# Editing a minibinder against an ester cyclase

A phenylalanine stands out on a helix of this Pseudomonadota ester cyclase, with two arginines close beside it. Neighbouring strands and loops add isoleucines, prolines and another arginine to the site. No binding measurements enter these pages: every structure and outcome is computed.

Target sequence: MNKPNVIPYGHPGFLAAYGAVWSSGDGALLASYFSVDARYVESSYNHSYDGREQIARFSRFMHAFSRDVKIEYVSHCGDTKLFALEWVWSGIATGPIRIDGVIYPASNTRYEIPGVAVCRANEDGEITYHRDYYDLLTLMRQLGIAPSQVE

Starting minibinder, 72 residues: GDDEVFDQIIEIMQAYLRGEMTAEEAERQAEQLLEENPEDNDDMTEEAYDMLLAVLKQRERRRGRRRRRRRR

In silico complex, binder last:
């Protein structure tokens, strides 16, 4: 399968391209990085998104609730079928966020969260699985939501 | 695309936050979208709607507090 404007892992420029597409809010272009039945797992919110349409919606959802969203992939290891990416996710929280069933109002504060993604890809270089790991407590504190205030 | 109920609810929320729509208009339009498109009300669409309602309630409470302060 040949997808324009997609640079798969294992090729020069993947980290920059994949980070740029997540940062752009272009859900259609992002979806083209994934196989038709790919699974994206956002572990800290215990959410999974199945298929290109849900993954595209997740990207647009993220950008609707934050301004200046940026995802930078800063290091990587693995091979073309199984790889890990270190990332930094930043933005300004201009919309609400749901944590453990409770919706908190926009903090309007800047956040900057390091994390890791574990990814799998098929023989055509399409990502079939992407799972993020990061410390939700760190994000909550940056947004002004301390554990003693969640109640 | 851009015509999906999910995206339209997000756009309604953004219009409200920009001051282009009242809370009552935003809620009414979002409810109408869901009523007219019941087959499109999946989990992500319902989450977007819940987030919209929370934004409307929180923002209107803040406006009410500011109005009471000015009257005092």
């Amino acid at each position: 399968m040949n997808k324009p404007n997609v640079i798969p892992y294992g090729h020069p420029g993947f980290l920059a391209a994949y980070g740029a597409v997540w940062s752009s809010g272009d859900g259609a272009l992002l979806a083209s990085y994934f196989s038709v039945d790919a699974r994206y797992v956002e572990s800290s919110y215990n959410h999974s998104y199945d298929g290109r349409e849900q993954i595209a919606r997740f990207s647009r959802f993220m950008h609707a609730f934050s301004r200046d969203v940026k995802i930078e992939y800063v290091s990587h290891c693995g091979d073309t079928k199984l790889f890990a990416l270190e990332w930094v996710w930043s933005g300004i929280a201009t919309g609400p966020i749901r944590i453990d069933g409770v919706i908190y109002p926009a903090s309007n504060t800047r956040y900057e969260i390091p994390g890791v993604a574990v990814c799998r890809a098929n023989e055509d270089g399409e990502i079939t699985y992407h799972r993020d790991y990061y410390d939700l407590l760190t994000l909550m504190r940056q947004l002004g939501i301390a554990p003693s205030q969640v109640e | 695309g851009d015509d999906e109920v999910f995206d339209q609810i997000i756009e309604i929320m953004q219009a409200y936050l920009r001051g282009e729509m009242t809370a009552e208009e935003a809620e009414r339009q979002a409810e109408q979208l869901l009523e007219e498109n019941p087959e499109d009300n999946d989990d992500m669409t319902e989450e977007a709607y819940d987030m919209l309602l929370a934004v409307l309630k929180q923002r209107e409470r803040r406006r009410g507090r500011r109005r009471r302060r000015r009257r005092r």

The binder's first helix lies against the target helix, while its third reaches across to the strands and loops. Each candidate is made from, and compared with, the working design, the best so far. Edited positions always belong to the binder.

## 1. E4P + Q14R + D42E + T45V

In the first helix, E4 has no lasting contact and Q14 hydrogen-bonds to the backbone of target A64. Loop residue D42 forms a salt bridge with target R57, which T45 grazes. If these edits are introduced, the predicted verdict for binding is impairment, so the starting design stays.

E42 keeps the bridge, P4 and V45 make no lasting contact, and R14 touches A64 without the hydrogen bond. That lost bond or a proline in the helix could be responsible.

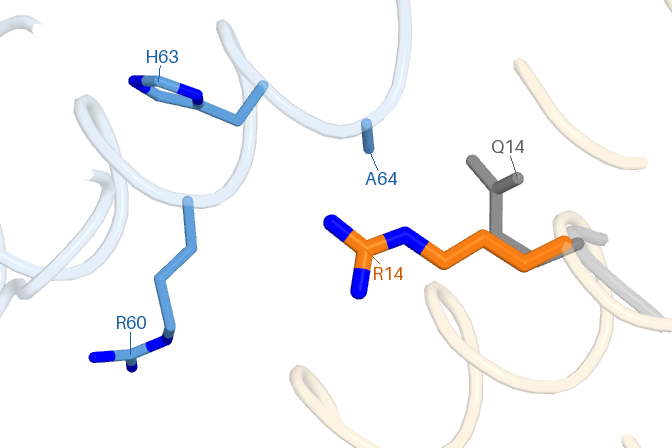
Q14R near target R60, H63 and A64, with the old side chain gray, the new one orange and target residues blue. Dashes in these pictures mark polar contacts in a single prediction; only those that persist from model to model count as bonds in the text.

## 2. I10M

I10, in the first helix, rests against target F61, A64 and F65. As a result of I10M, predicted affinity is gained, and this becomes the working design.

M10 lies against target R60 and F61. Binder F6 and E11 now engage R60 and binder M44 reaches F61, while contacts with target F65 fall away. The flexible, unbranched methionine may let the helix settle better around R60 and F61.

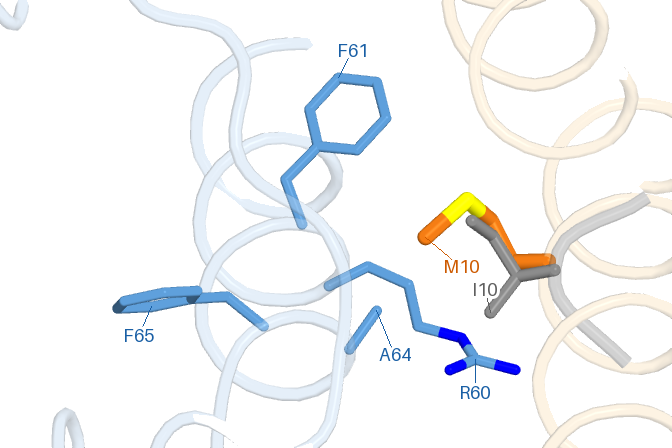
I10M with target R60, F61, A64 and F65.

## 3. D3K + Q14Y + L17E + T45E

D3 has no lasting contact, Q14 touches target A64, L17 skims target T94, G95 and P96, and T45 grazes target R57. The predicted outcome is a large loss of binding.

The candidate cannot be placed reliably on the target, so contacts offer no explanation and no single edit can be blamed.

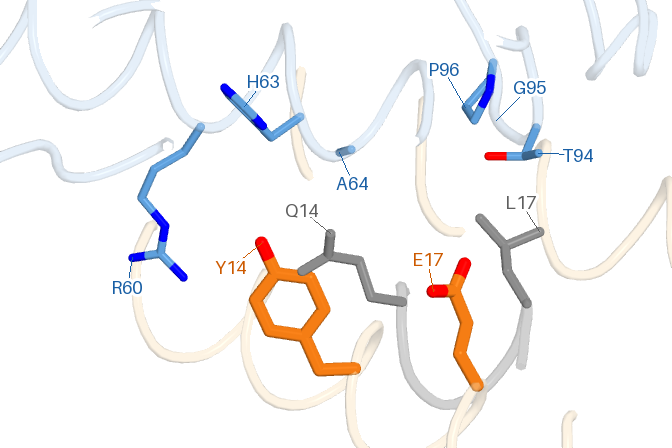
Q14Y and L17E with target R60, H63, A64, T94, G95 and P96.

## 4. A54F

A54, in the third helix, touches target I103. Here's my read on A54F: probably no real difference in predicted affinity, so it is set aside.

The ring extends the contact to target Y104 and P105, and binder D50 bridges to target R98. There seems to be room for bulk here, but filling it brings no clear benefit on its own.

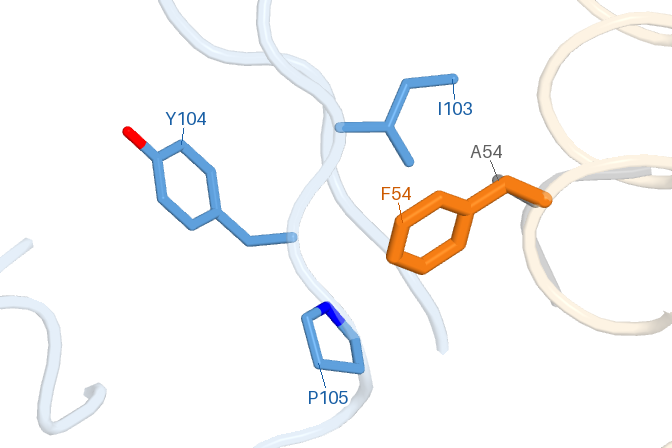
A54F with target I103, Y104 and P105.

## 5. Q58H

Q58, a turn further along, leans on target P105. If Q58H is introduced, the computed verdict for binding is no change, and glutamine stays.

Histidine meets the same proline, suggesting that this contact does not depend on glutamine's amide.

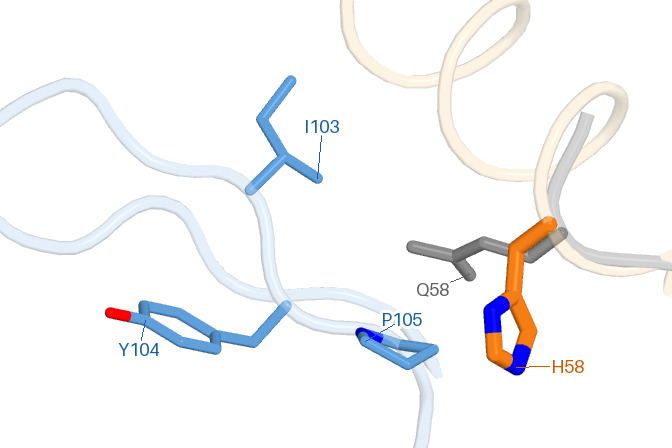
Q58H with target I103, Y104 and P105.

## 6. F6M

F6, in the first helix, nestles against target R57, R60 and F61. As a result of F6M, much predicted affinity is lost.

M6 keeps only R57, and the salt bridge from binder E11 to R60 disappears. A flat ring can lie against both arginine side chains and a neighbouring aromatic, a fit that methionine probably cannot reproduce.

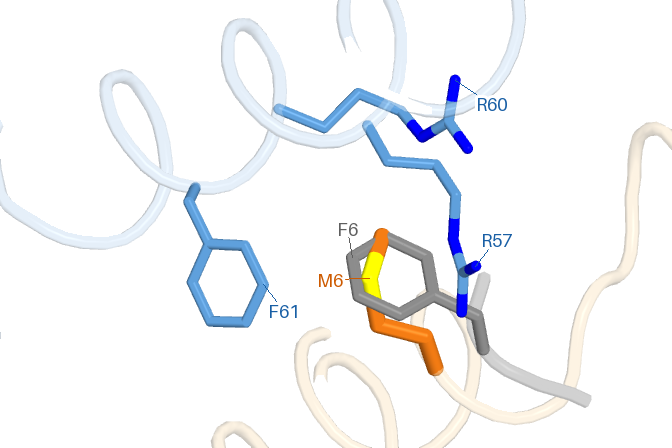
F6M with target R57, R60 and F61.

## 7. D42S

From the binder's loop, D42 pairs its negative charge with target R57. The modelled outcome of D42S is a loss of binding.

Serine still hydrogen-bonds to R57, while binder Q14 slips off target A64. A neutral hydroxyl is probably a poor substitute for a carboxylate beside this arginine.

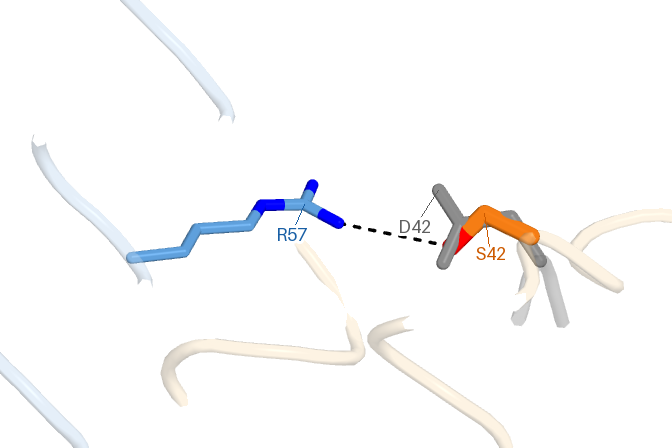
D42S with target R57.

## 8. Q14M + D42L + E47W + A54L

Q14 touches target A64, D42 bridges to target R57, and A54 touches target I103. E47, in the third helix, lies against target F61 and forms a salt bridge with target R98. My read on this set: probably a large loss in predicted affinity.

No dependable bound arrangement emerges. Replacing both acids with hydrophobic residues is a plausible cause, though neither edit is isolated.

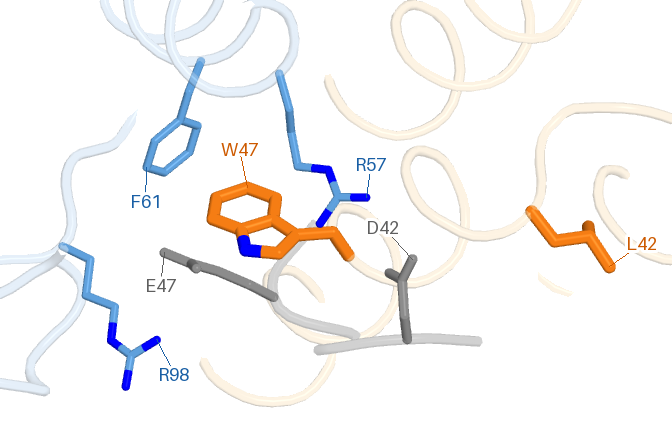
E47W and D42L with target R57, F61 and R98.

## 9. F6H + Q14T + E47N + A54V

F6 sits against target R57, R60 and F61, and E47 spans target F61 and R98. Q14 and A54 touch target A64 and I103, respectively. With these edits, the predicted verdict for binding is severe impairment.

The binder's placement is uncertain. The smaller, more polar ring at 6 and the missing charge at 47 are both suspects.

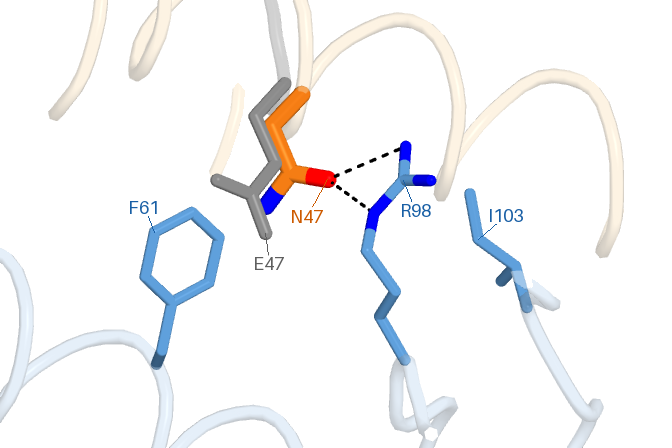
E47N with target F61, R98 and I103.

## 10. M51N

M51, in the third helix, lies among target F61, P96 and I103. As a result of M51N, predicted affinity drops sharply.

This edit alone leaves no trustworthy model of the complex. Asparagine is probably too short and polar for the hydrophobic patch that methionine covers.

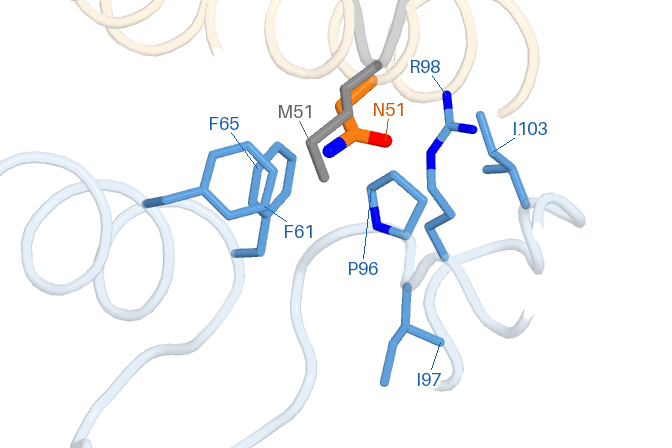
M51N with target F61, F65, P96, I97, R98 and I103.

## 11. F6W

The ring of F6 meets target R57, R60 and F61. The computed outcome of F6W is a large loss of binding.

Tryptophan touches the same residues, while binder M10 loses target R60 and binder Q14 loses target A64. These shifts hardly explain so large a drop, but the bigger ring may displace the helix. Together with F6M, this suggests that phenylalanine's particular size and shape matter.

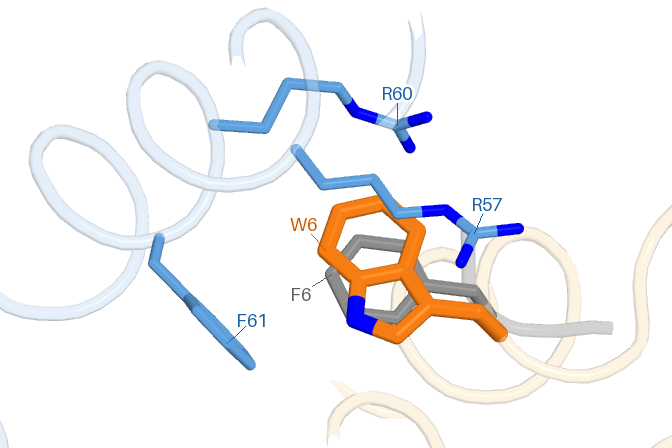
F6W with target R57, R60 and F61.

## 12. E11F + M13I + E47V + A48D

E11 bridges to target R60, M13 touches target P96, E47 engages target F61 and R98, and A48 sits against F61. Here's my read: probably a steep loss in predicted affinity.

The model finds no convincing placement. The set removes the acids facing R60 and R98 from positions 11 and 47 and puts a charge beside the F61 ring; any of these could hurt.

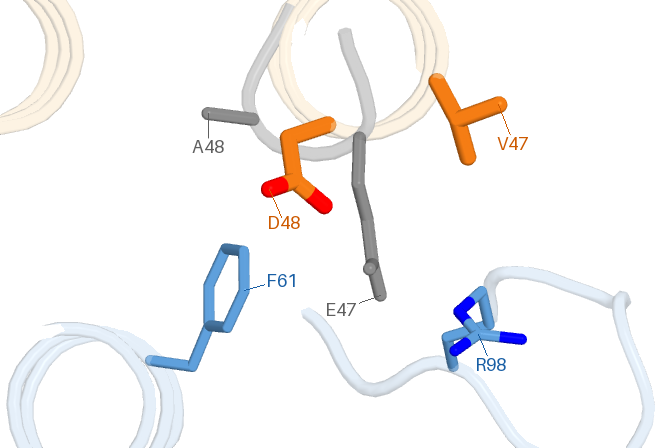
E47V and A48D with target F61 and R98, the variant laid onto the earlier design's pose.

## 13. F6E + E47M + A54L + Q58L

F6 contacts target R57, R60 and F61, and E47 contacts target F61 and R98. A54 and Q58 touch target I103 and P105, respectively. If these edits are introduced, binding is expected to be greatly impaired.

How the candidate would sit is unresolved. An acid at 6 might seem suited to the arginines, but it gives up the phenylalanine that the single edits point to. The other edits may contribute too.

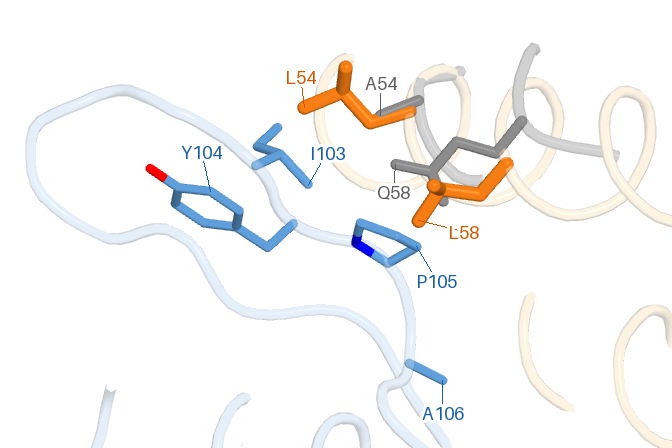
Q58L and A54L with target I103, Y104, P105 and A106, the variant laid onto the earlier design's pose.

## 14. Q58A

Q58 rests on target P105. As a result of Q58A, predicted affinity is neither gained nor lost, and the edit is not kept.

Alanine only brushes the proline. With histidine also tolerated, this side chain appears to contribute little.

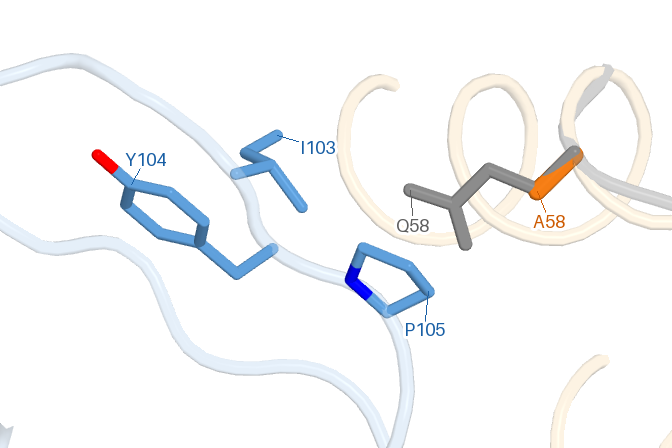
Q58A with target I103, Y104 and P105.

## 15. E11D + M13Q + M44Q + A54F

E11 bridges to target R60, M13 touches target P96, and A54 touches target I103. M44, in the third helix, lies against target Y49, Q54, R57 and F61. The predicted outcome is a gain in binding, and all these edits enter the working design.

D11 keeps the bridge, Q13 just grazes target A64, and binder F54 covers target P96, I103, Y104 and P105. Q44 retains methionine's contacts and adds a hydrogen bond to the backbone of target Q54. Binder D50 and M51 gain contact with target R98, though M51 leaves F61.

Glutamine offers similar reach to methionine with a polar tip, which may help at 44. Still, no edit can claim the gain, and A54F alone was neutral.

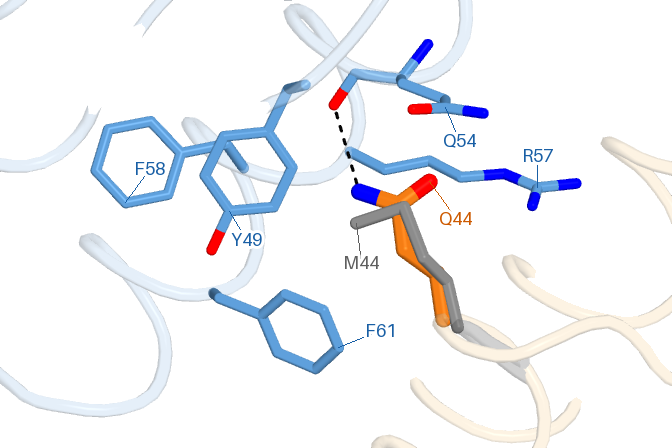
M44Q with target Y49, Q54, R57, F58 and F61.

## 16. D42P

D42 still forms its salt bridge with target R57. My read on D42P: probably a loss in predicted affinity, so aspartate stays.

Proline makes no lasting contact and may also constrain the loop. As with serine, the missing negative charge is the likely cost.

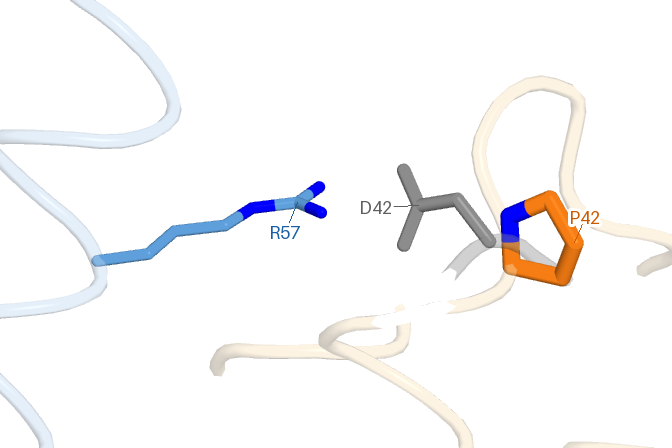
D42P with target R57.

## 17. L17K

L17, in the first helix, has no persistent contact with the target. If L17K is introduced, the predicted verdict for binding is no change, and leucine stays.

Lysine hydrogen-bonds to the backbone of target A64. At the interface's edge, such a bond may do little more than replace one with water.

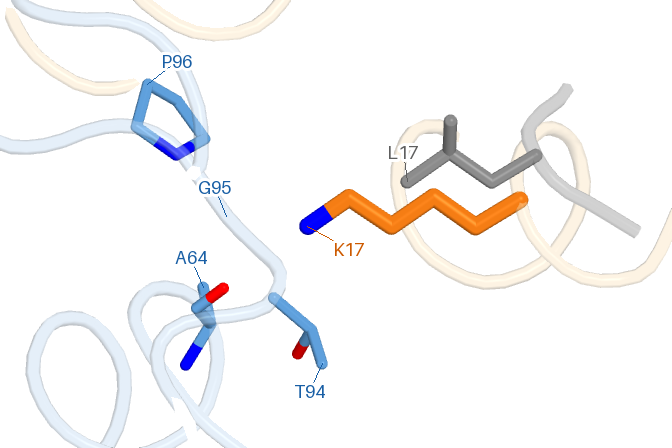
L17K with target A64, T94, G95 and P96.

## What this target wants

The best design is candidate 15, carrying I10M + E11D + M13Q + M44Q + A54F. It is predicted to bind far better than the start, with a confidently modelled interface.

Final sequence: GDDEVFDQIMDIQQAYLRGEMTAEEAERQAEQLLEENPEDNDDQTEEAYDMLLFVLKQRERRRGRRRRRRRR

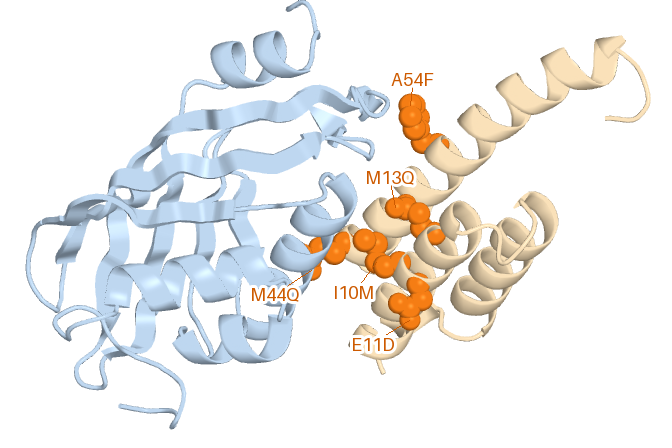
The final complex, with the target pale blue, the binder pale orange and side chains that differ from the start as orange spheres.

The predictions favor a hydrophobic centre: phenylalanine at binder position 6 against target R57, R60 and F61, methionine at 10 against R60 and F61, and methionine at 51 against the patch around P96 and I103.

Around it, they favor acids facing the target's arginines. Binder D42 pairs with R57, D7 and D11 with R60, and E47 and D50 with R98. Only D42 is tested by single edits; every candidate replacing E47 fares far worse in the predictions, but each carries other edits. Binder Q44 and F54 are supported only as part of a group, while positions 17 and 58 tolerate the single edits tried.

The predictions argue against swapping F6 for a flexible chain or a larger ring, putting a short polar residue at 51, or removing the charge at 42. Extra contact at the rim does not by itself improve predicted binding.